The starting design is a nanobody that sits against a helical face of its target and the loops beside it, making contact through all three CDRs and a little of its framework. The target is a DNA/RNA-binding protein with an Alba-like domain, from Schizosaccharomyces.

Target sequence: MYYYEGQQNRNMIISEKSNTKQLLKPLWDELLDKKEVSVVAEGDATVKLVSLIELAKRRCEEQNVSVRQSTSILPSIRTSGSGLEKETSSKAKLKIDLQVIEQTS

Starting nanobody: EVQLVESGGGLVQPGGSLRLSCVGSGRSLSSYIMGWYRQAPGQEPEFLARILTEDLIIYADSVKGRFTISRDLAKSTVYLQMDYLKPEDTAVYYCNAVDLETFESAWGQGTQVTVSS

Predicted complex (target, then binder):
């Protein structure tokens, strides 16, 4: 799990090798600190992303934190290979944003 | 494992104020999400307030504007300042700590608050 450096909006990135049980705490910490968190996954890692977000939402409910979810499917075009042989493939990229809904008074 | 002890309850007239304290021991309270609940006889427990960070505090609508949660990490203490108390606020008040890593809860024994003329 890591962030895009130098960007104002930091995205957490989930790969197929990520341990989702270990990702809940850093996601939770970011959500509480910034009142929002964005998480991105491609291909087979998208199942992990969905599972992680649903667990985080359950924790929010347990702690009386109201959140808004926004889900985006983004284009992702990757070129693989080197030099004289290059291949282009397209994988679905899933981005899920959670934002704390602040209380009004 | 953290151990919690509430204090500051008592008898108060309507319109009065009380400050509840919850002292934690065992581990630093910075490792926990701290909150307050209450339970009146014959009713389900009611969430009141939660401090997740110094910048993220949640109140139930029933107490917003009257109750204030705060904490002093150096004293391992969480407070609930209760103002403009009403007879409906009569209940046993409980402190709750949720571990930030495991999400397991610890509860105090409770302190009685009675609002009556």
């Amino acid at each position: 799990m890591y962030y895009y450096e130098g960007q104002q909006n930091r995205n957490m990135i989930i790969s197929e090798k990520s341990n989702t049980k270990q990702l809940l705490k850093p996601l939770w910490d970011e959500l509480l600190d910034k009142k929002e968190v964005s998480v991105v996954a491609e291909g087979d890692a998208t199942v992990k992303l969905v599972s992680l977000i649903e667990l985080a939402k359950r924790r929010c409910e347990e702690q009386n934190v109201s959140v808004r979810q926004s889900t985006s499917i983004l284009p992702s075009i990757r070129t693989s290979g080197s030099g004289l042989e290059k291949e282009t493939s397209s994988k679905a990229k899933l981005k899920i944003d959670l934002q704390v809904i602040e209380q009004t008074s | 494992e953290v151990q919690l002890v509430e204090s500051g309850g008592g008898l108060v007239q309507p319109g009065g104020s009380l400050r509840l304290s919850c002292v934690g021991s065992g581990r630093s309270l910075s490792s926990y999400i701290m909150g307050w609940y209450r339970q009146a006889p014959g009713q389900e427990p009611e969430f009141l307030a939660r401090i997740l960070t110094e910048d993220l505090i949640i109140y139930a609508d029933s107490v917003k504007g009257r109750f204030t949660i705060s904490r002093d990490l150096a004293k391992s203490t969480v407070y609930l300042q209760m103002d403009y108390l009403k007879p409906e606020d009569t209940a046993v008040y409980y402190c709750n700590a949720v571990d930030l890593e495991t999400f397991e809860s610890a509860w105090g024994q409770g302190t009685q608050v009675t609002v009556s003329s």

Residues are numbered sequentially along each chain, without an antibody numbering scheme. The binder's Ile33, Leu52 and Phe103 gather around the target's Trp28, while its Arg50 hydrogen-bonds to the target's Gln63 and Asn64. CDR2 also reaches the target's Lys35 and C-terminal tail, and CDR3 meets its Lys25, Arg59 and Gln63.

Every structure and binding effect here is computed, so however plausible, none is a measurement. Each step alters the best design so far, called the incumbent, and is compared with it.

Step 1, Leu56 to Ile in the binder, is predicted to weaken binding. Leu56 lies in CDR2 against the target's Lys35, whereas the variant has no reliable placement on the target. Isoleucine is just as hydrophobic but branches next to the backbone, which may suit this turn of the loop less well. Leu56 stays.

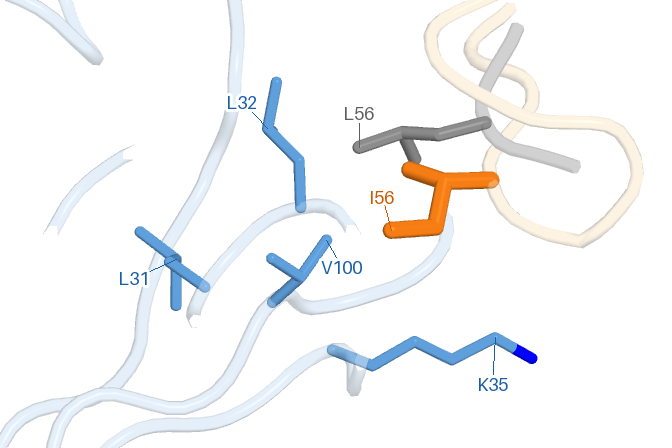
Leu56 to Ile near the target's Leu31, Leu32, Lys35 and Val100, with the old side chain gray, the new one orange and target residues blue. Dashes in these pictures mark polar contacts in a single prediction; the description keeps to bonds found in a majority of the models.

Step 2 changes Val98 to Leu, and the binder is now expected to bind less readily. Val98, in CDR3, rests against the target's Gln63. With leucine the model cannot settle on a bound arrangement. Perhaps the longer side chain crowds a glutamine that the binder's Ile33 and Arg50 also touch. The mutation is dropped.

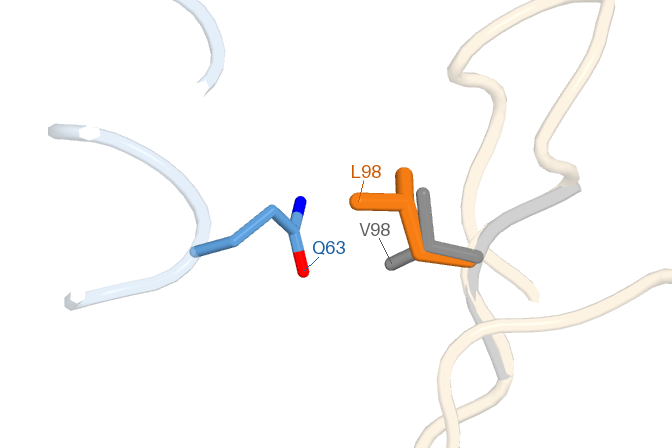
Val98 to Leu beside the target's Gln63, with the variant laid onto the earlier design's pose.

For step 3, Leu52 to Val, the prediction is a loss of affinity. Leu52 extends from CDR2 into a hydrophobic patch formed by the target's Trp28, Leu32 and Val65. The valine variant's position is uncertain, but a shorter side chain would plausibly leave that patch underfilled. The incumbent keeps leucine.

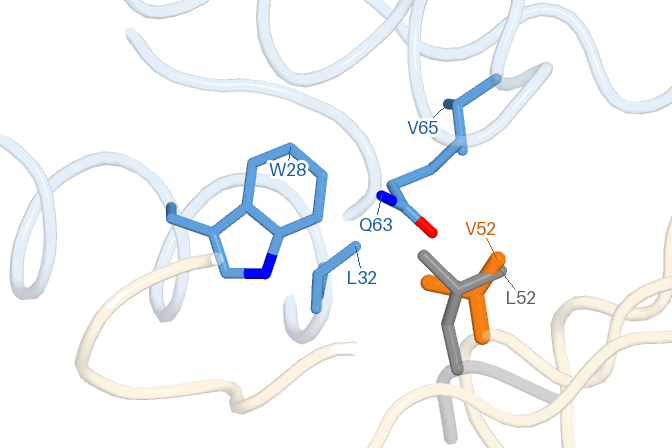
Leu52 to Val among the target's Trp28, Leu32, Gln63 and Val65.

When Ile57 to Leu is introduced in step 4, the modelled complex is about as tight as before. Either residue at this CDR2 position only grazes the target's Gln103. With so little contact, moving the branch point probably has little to disturb. A tie does not displace the incumbent, so Ile57 remains.

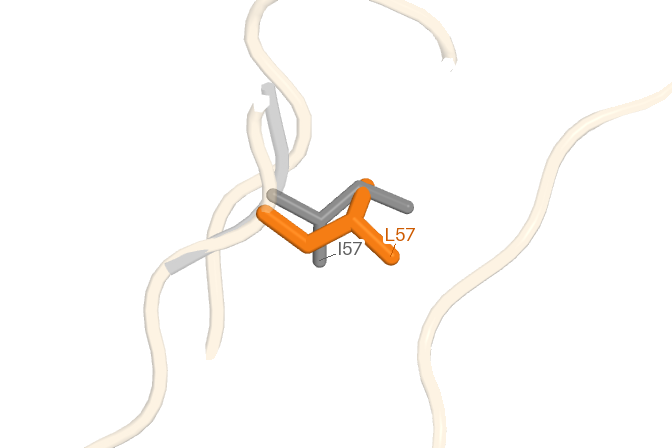
Ile57 to Leu, with no target residue close enough to be drawn.

In step 5, the binder bearing Tyr59 to Phe performs like the incumbent in the prediction. This CDR2 residue hydrogen-bonds to the target's Gln103 through its own backbone, and phenylalanine does the same. The tyrosine hydroxyl therefore seems dispensable, a reminder to check which atoms make a bond before crediting a side chain. Tyr59 is retained.

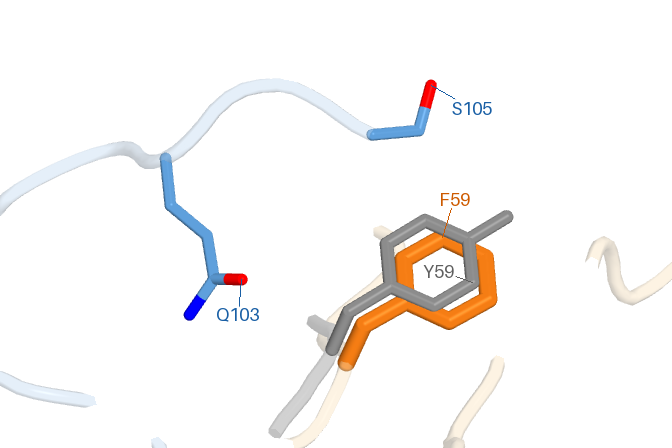
Tyr59 to Phe near the target's Gln103 and Ser105.

Step 6, Ile33 to Leu in CDR1, leaves predicted binding much as it is. Both side chains lie against the target's Trp28 and Gln63, suggesting that hydrophobic bulk of this size matters more here than exact shape. The binder's Leu56 also picks up a contact with the target's Val100, without evident benefit. The incumbent is unchanged.

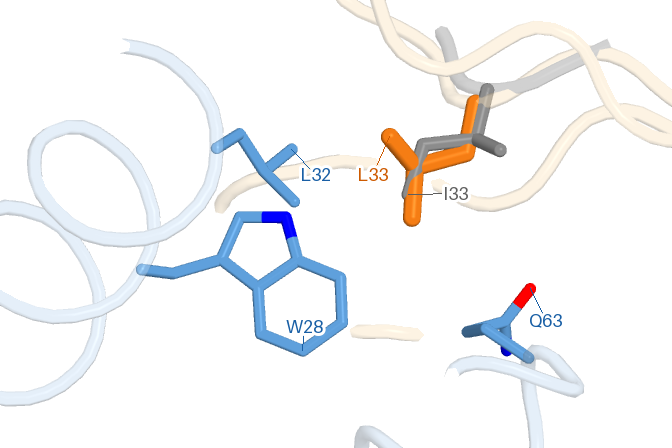
Ile33 to Leu beside the target's Trp28, Leu32 and Gln63.

Step 7 changes Val98 to Ala, and the modelled binder engages the target less readily. Alanine offers only a methyl group where valine meets the target's Gln63, and no dependable complex emerges. Crowding cannot explain this one. Taken with leucine, it suggests a need for valine's particular size and shape, and valine stays.

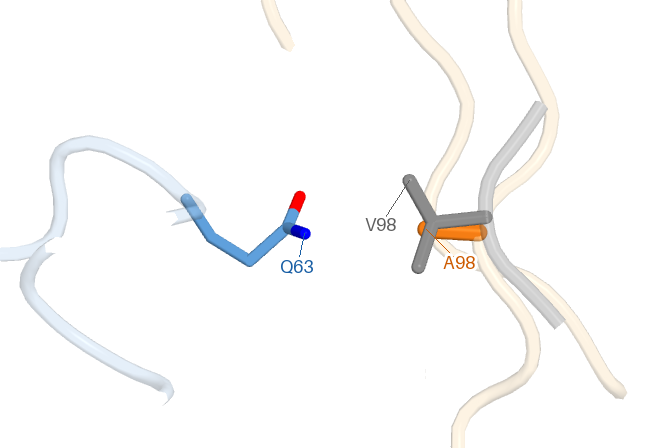
Val98 to Ala beside the target's Gln63.

Step 8, Val98 to Gln, brings a predicted drop in affinity. A glutamine could in principle hydrogen-bond with the target's Gln63, but the variant docks too uncertainly to show any such bond. A long, flexible, polar side chain is probably a poor substitute for valine's compact nonpolar surface. It is not adopted.

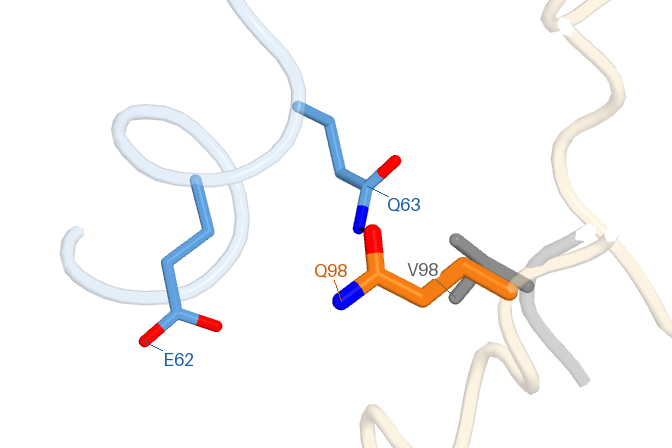
Val98 to Gln near the target's Glu62 and Gln63.

With Leu100 to Trp in step 9, the computed complex is weaker. The binder's Leu100, in CDR3, just brushes the target's Lys25 and Trp28. A large ring might be imagined to close that gap, yet the variant finds no convincing seat. The indole may be too bulky or may disturb the loop, and the mutation is set aside.

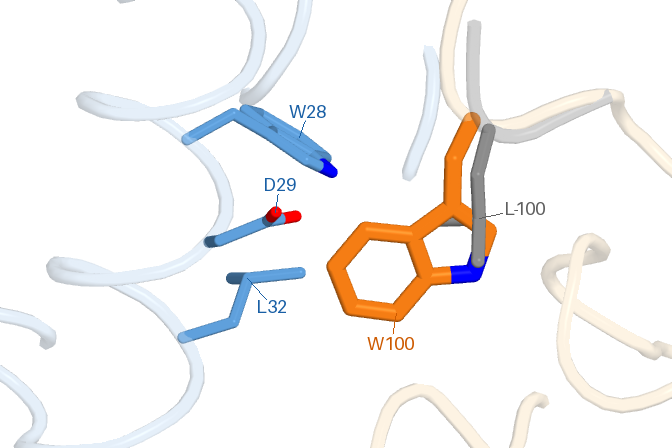
Leu100 to Trp near the target's Trp28, Asp29 and Leu32.

In step 10, the binder bearing Leu52 to Arg is predicted to underperform the incumbent. Its contacts cannot be read with confidence, but the mutation puts a long, charged side chain where leucine meets the target's Trp28, Leu32 and Val65. Burying a charge is costly. With valine also faring worse, this patch appears to need both reach and nonpolar character, so Leu52 stays.

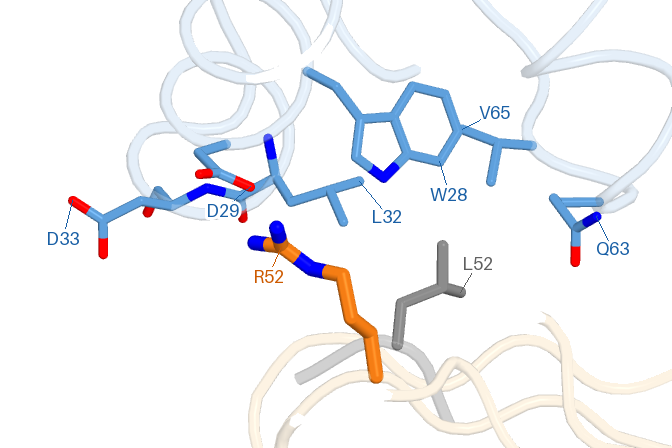
Leu52 to Arg among the target's Trp28, Asp29, Leu32, Asp33, Gln63 and Val65, with the variant laid onto the earlier design's pose.

Step 11, Asp55 to Phe in CDR2, weakens binding in the model. Asp55 holds the target's Lys35 by a backbone hydrogen bond, which phenylalanine could in principle also make, yet the variant is not placed reliably. The contacts do not explain this, though an aromatic ring may be unwelcome at a position that is likely exposed to water. The mutation is discarded.

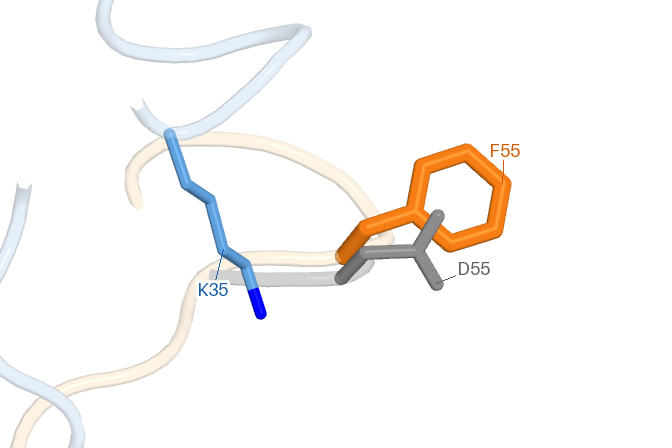
Asp55 to Phe beside the target's Lys35.

Step 12 changes Val98 to Asn, and the binder is again expected to bind less readily. Asparagine is near valine in size, but it is polar and lacks the branch beside the backbone. No trustworthy arrangement replaces the old contact with the target's Gln63. Larger, smaller and polar replacements have now all fared worse, pointing to a close fit or to a role for valine in shaping CDR3. Val98 remains.

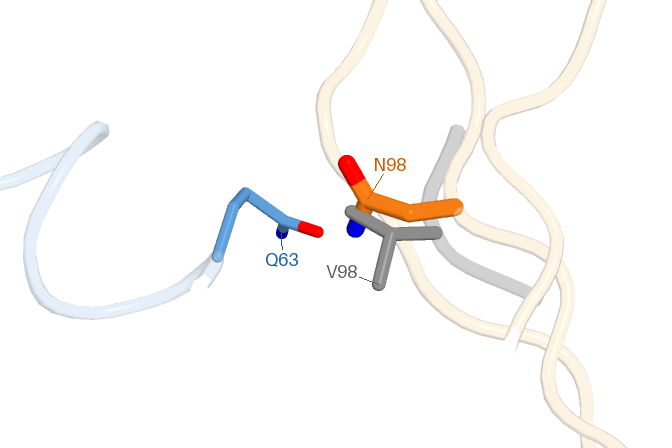
Val98 to Asn beside the target's Gln63.

For step 13, Leu56 to Asn, the calculation indicates lower affinity. Asparagine roughly copies leucine's outline but offers an amide in place of the nonpolar tip that lies along the target's Lys35. The variant's binding mode is unresolved. Since isoleucine also fared worse, both shape and hydrophobicity probably count here, and leucine is kept.

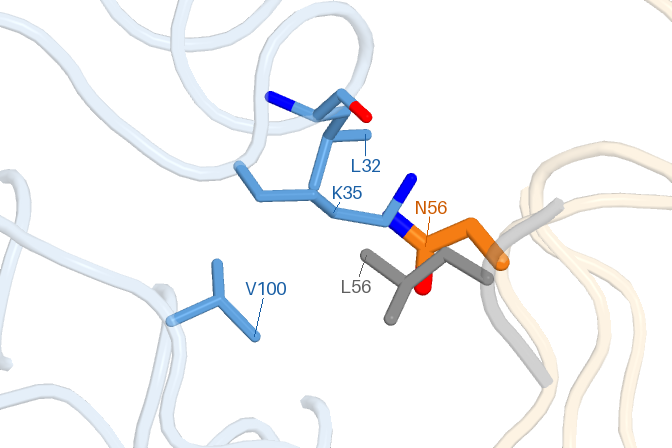
Leu56 to Asn near the target's Leu32, Lys35 and Val100, with the variant laid onto the earlier design's pose.

When Glu101 to Arg is introduced in step 14, the complex is predicted to be weaker. The binder's Glu101, in CDR3, lies against the target's Lys25, so the mutation turns a pairing of opposite charges into one of like charges. Repulsion is a reasonable inference, although the variant yields no firm structure in which to check it. Glu101 stays.

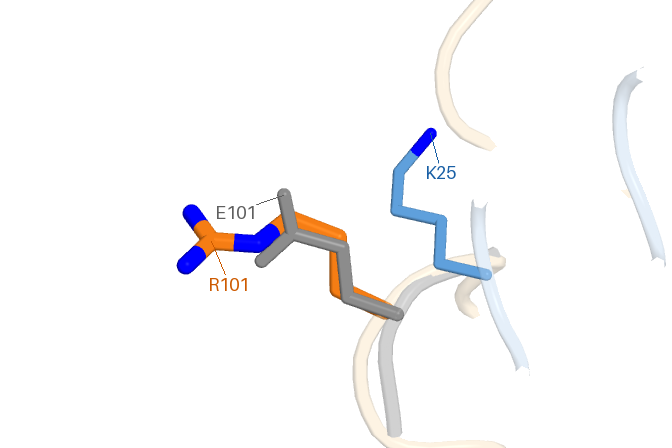
Glu101 to Arg beside the target's Lys25, with the variant laid onto the earlier design's pose.

In step 15, the binder bearing Asp55 to Lys outperforms the incumbent in the prediction. The backbone hydrogen bond to the target's Lys35 survives. Elsewhere, the binder's Glu101 forms a salt bridge with the target's Lys25, and its Ile58 loses touch with the target's Gln103.

Placing one lysine near another is not an obvious improvement, and the local contacts do not account for it. Merely removing aspartate's charge seems insufficient, since phenylalanine did that too. A flexible, water-friendly cation may let the whole binder settle a little differently. The Lys55 variant becomes the incumbent.

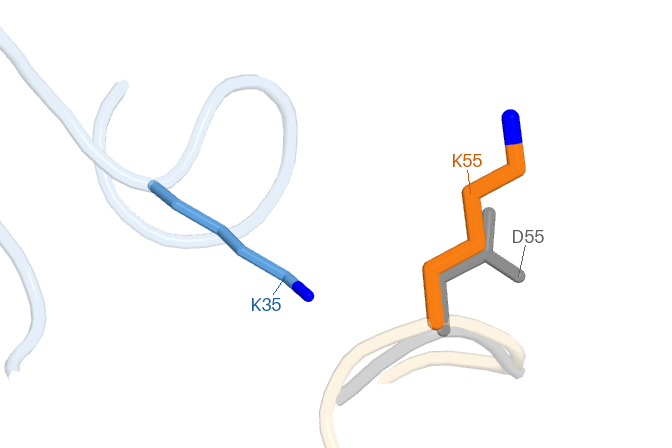
Asp55 to Lys beside the target's Lys35.

Step 16, Leu100 to Pro, is predicted to strengthen binding. In the incumbent, leucine only skims the target's Trp28, whereas proline sits against its Lys25. The binder's Leu52 makes contact with the target's Trp28 and its Ile58 returns to the target's Gln103, while the Glu101 salt bridge is lost. That bridge is thus apparently not essential.

Proline restricts the backbone and may hold CDR3 in a suitable shape. Together with the tryptophan result, this suggests that compactness and rigidity serve the position better than bulk. Pro100 is carried forward with Lys55.

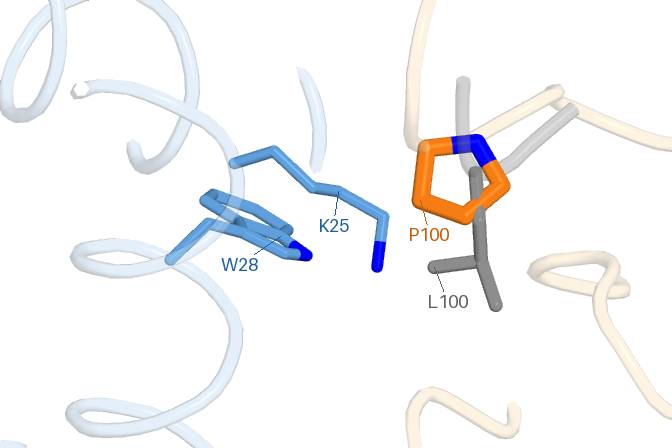
Leu100 to Pro near the target's Lys25 and Trp28.

Step 17 combines Ile58 to Tyr with Phe103 to Trp, and the binder is now expected to bind more readily. In CDR2, Ile58 touches the target's Asn64, Val65 and Gln103. Tyrosine gives up Asn64, keeps the others, extends to the target's Ser66 and Ile101, and hydrogen-bonds to the backbone of that isoleucine. In CDR3, tryptophan keeps phenylalanine's contacts with the target's Leu24, Trp28 and Arg59 and adds its Gln63.

Nearby, the binder's Leu56 shifts from the target's Lys35 to its Val100, and the binder's Thr53 leaves the target's Leu32. Both larger aromatics plausibly cover surface that was available, but they arrive together, so neither can be given the credit. Both are kept.

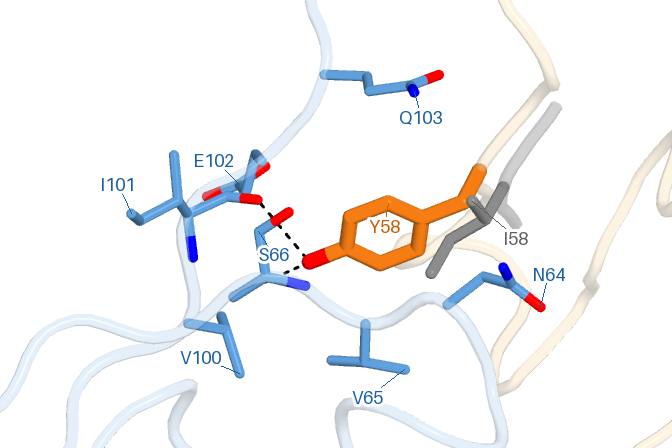
Ile58 to Tyr among the target's Asn64, Val65, Ser66, Val100, Ile101, Glu102 and Gln103.

The best design overall therefore carries Asp55 to Lys, Ile58 to Tyr, Leu100 to Pro and Phe103 to Trp. It is predicted to bind far better than the starting nanobody, with moderate confidence in the modelled interface.

Final nanobody: EVQLVESGGGLVQPGGSLRLSCVGSGRSLSSYIMGWYRQAPGQEPEFLARILTEKLIYYADSVKGRFTISRDLAKSTVYLQMDYLKPEDTAVYYCNAVDPETWESAWGQGTQVTVSS

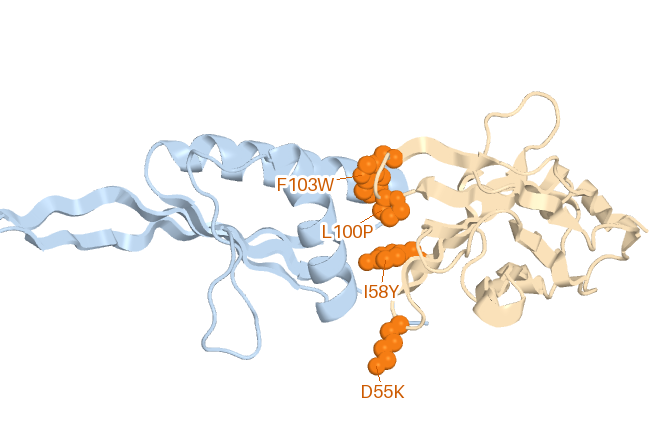
The whole final complex, with the target pale blue, the binder pale orange and the side chains that differ from the start as orange spheres.

The predictions favor a binder that covers the target's Trp28, Leu32 and Val65 while engaging its Gln63. On the binder, that means leucine at 52, isoleucine or leucine at 33, and valine at 98. The binder's Arg50 supplies hydrogen bonds to the target's Gln63 and Asn64, and its Phe47 rests on Asn64, though neither was varied. Tyrosine at binder position 58 and tryptophan at 103 are favored as a pair, the first reaching the target's C-terminal tail and the second its helices.

Around this core, the predictions favor lysine at binder position 55, leucine at 56, and a compact proline at 100 with glutamate at 101 facing the target's Lys25. Binder positions 57 and 59 tolerate the conservative swaps tried. They argue against shortening or charging residue 52, resizing or making polar residue 98, isoleucine or asparagine at 56, bulky aromatics at 55 or 100, and a positive charge at 101.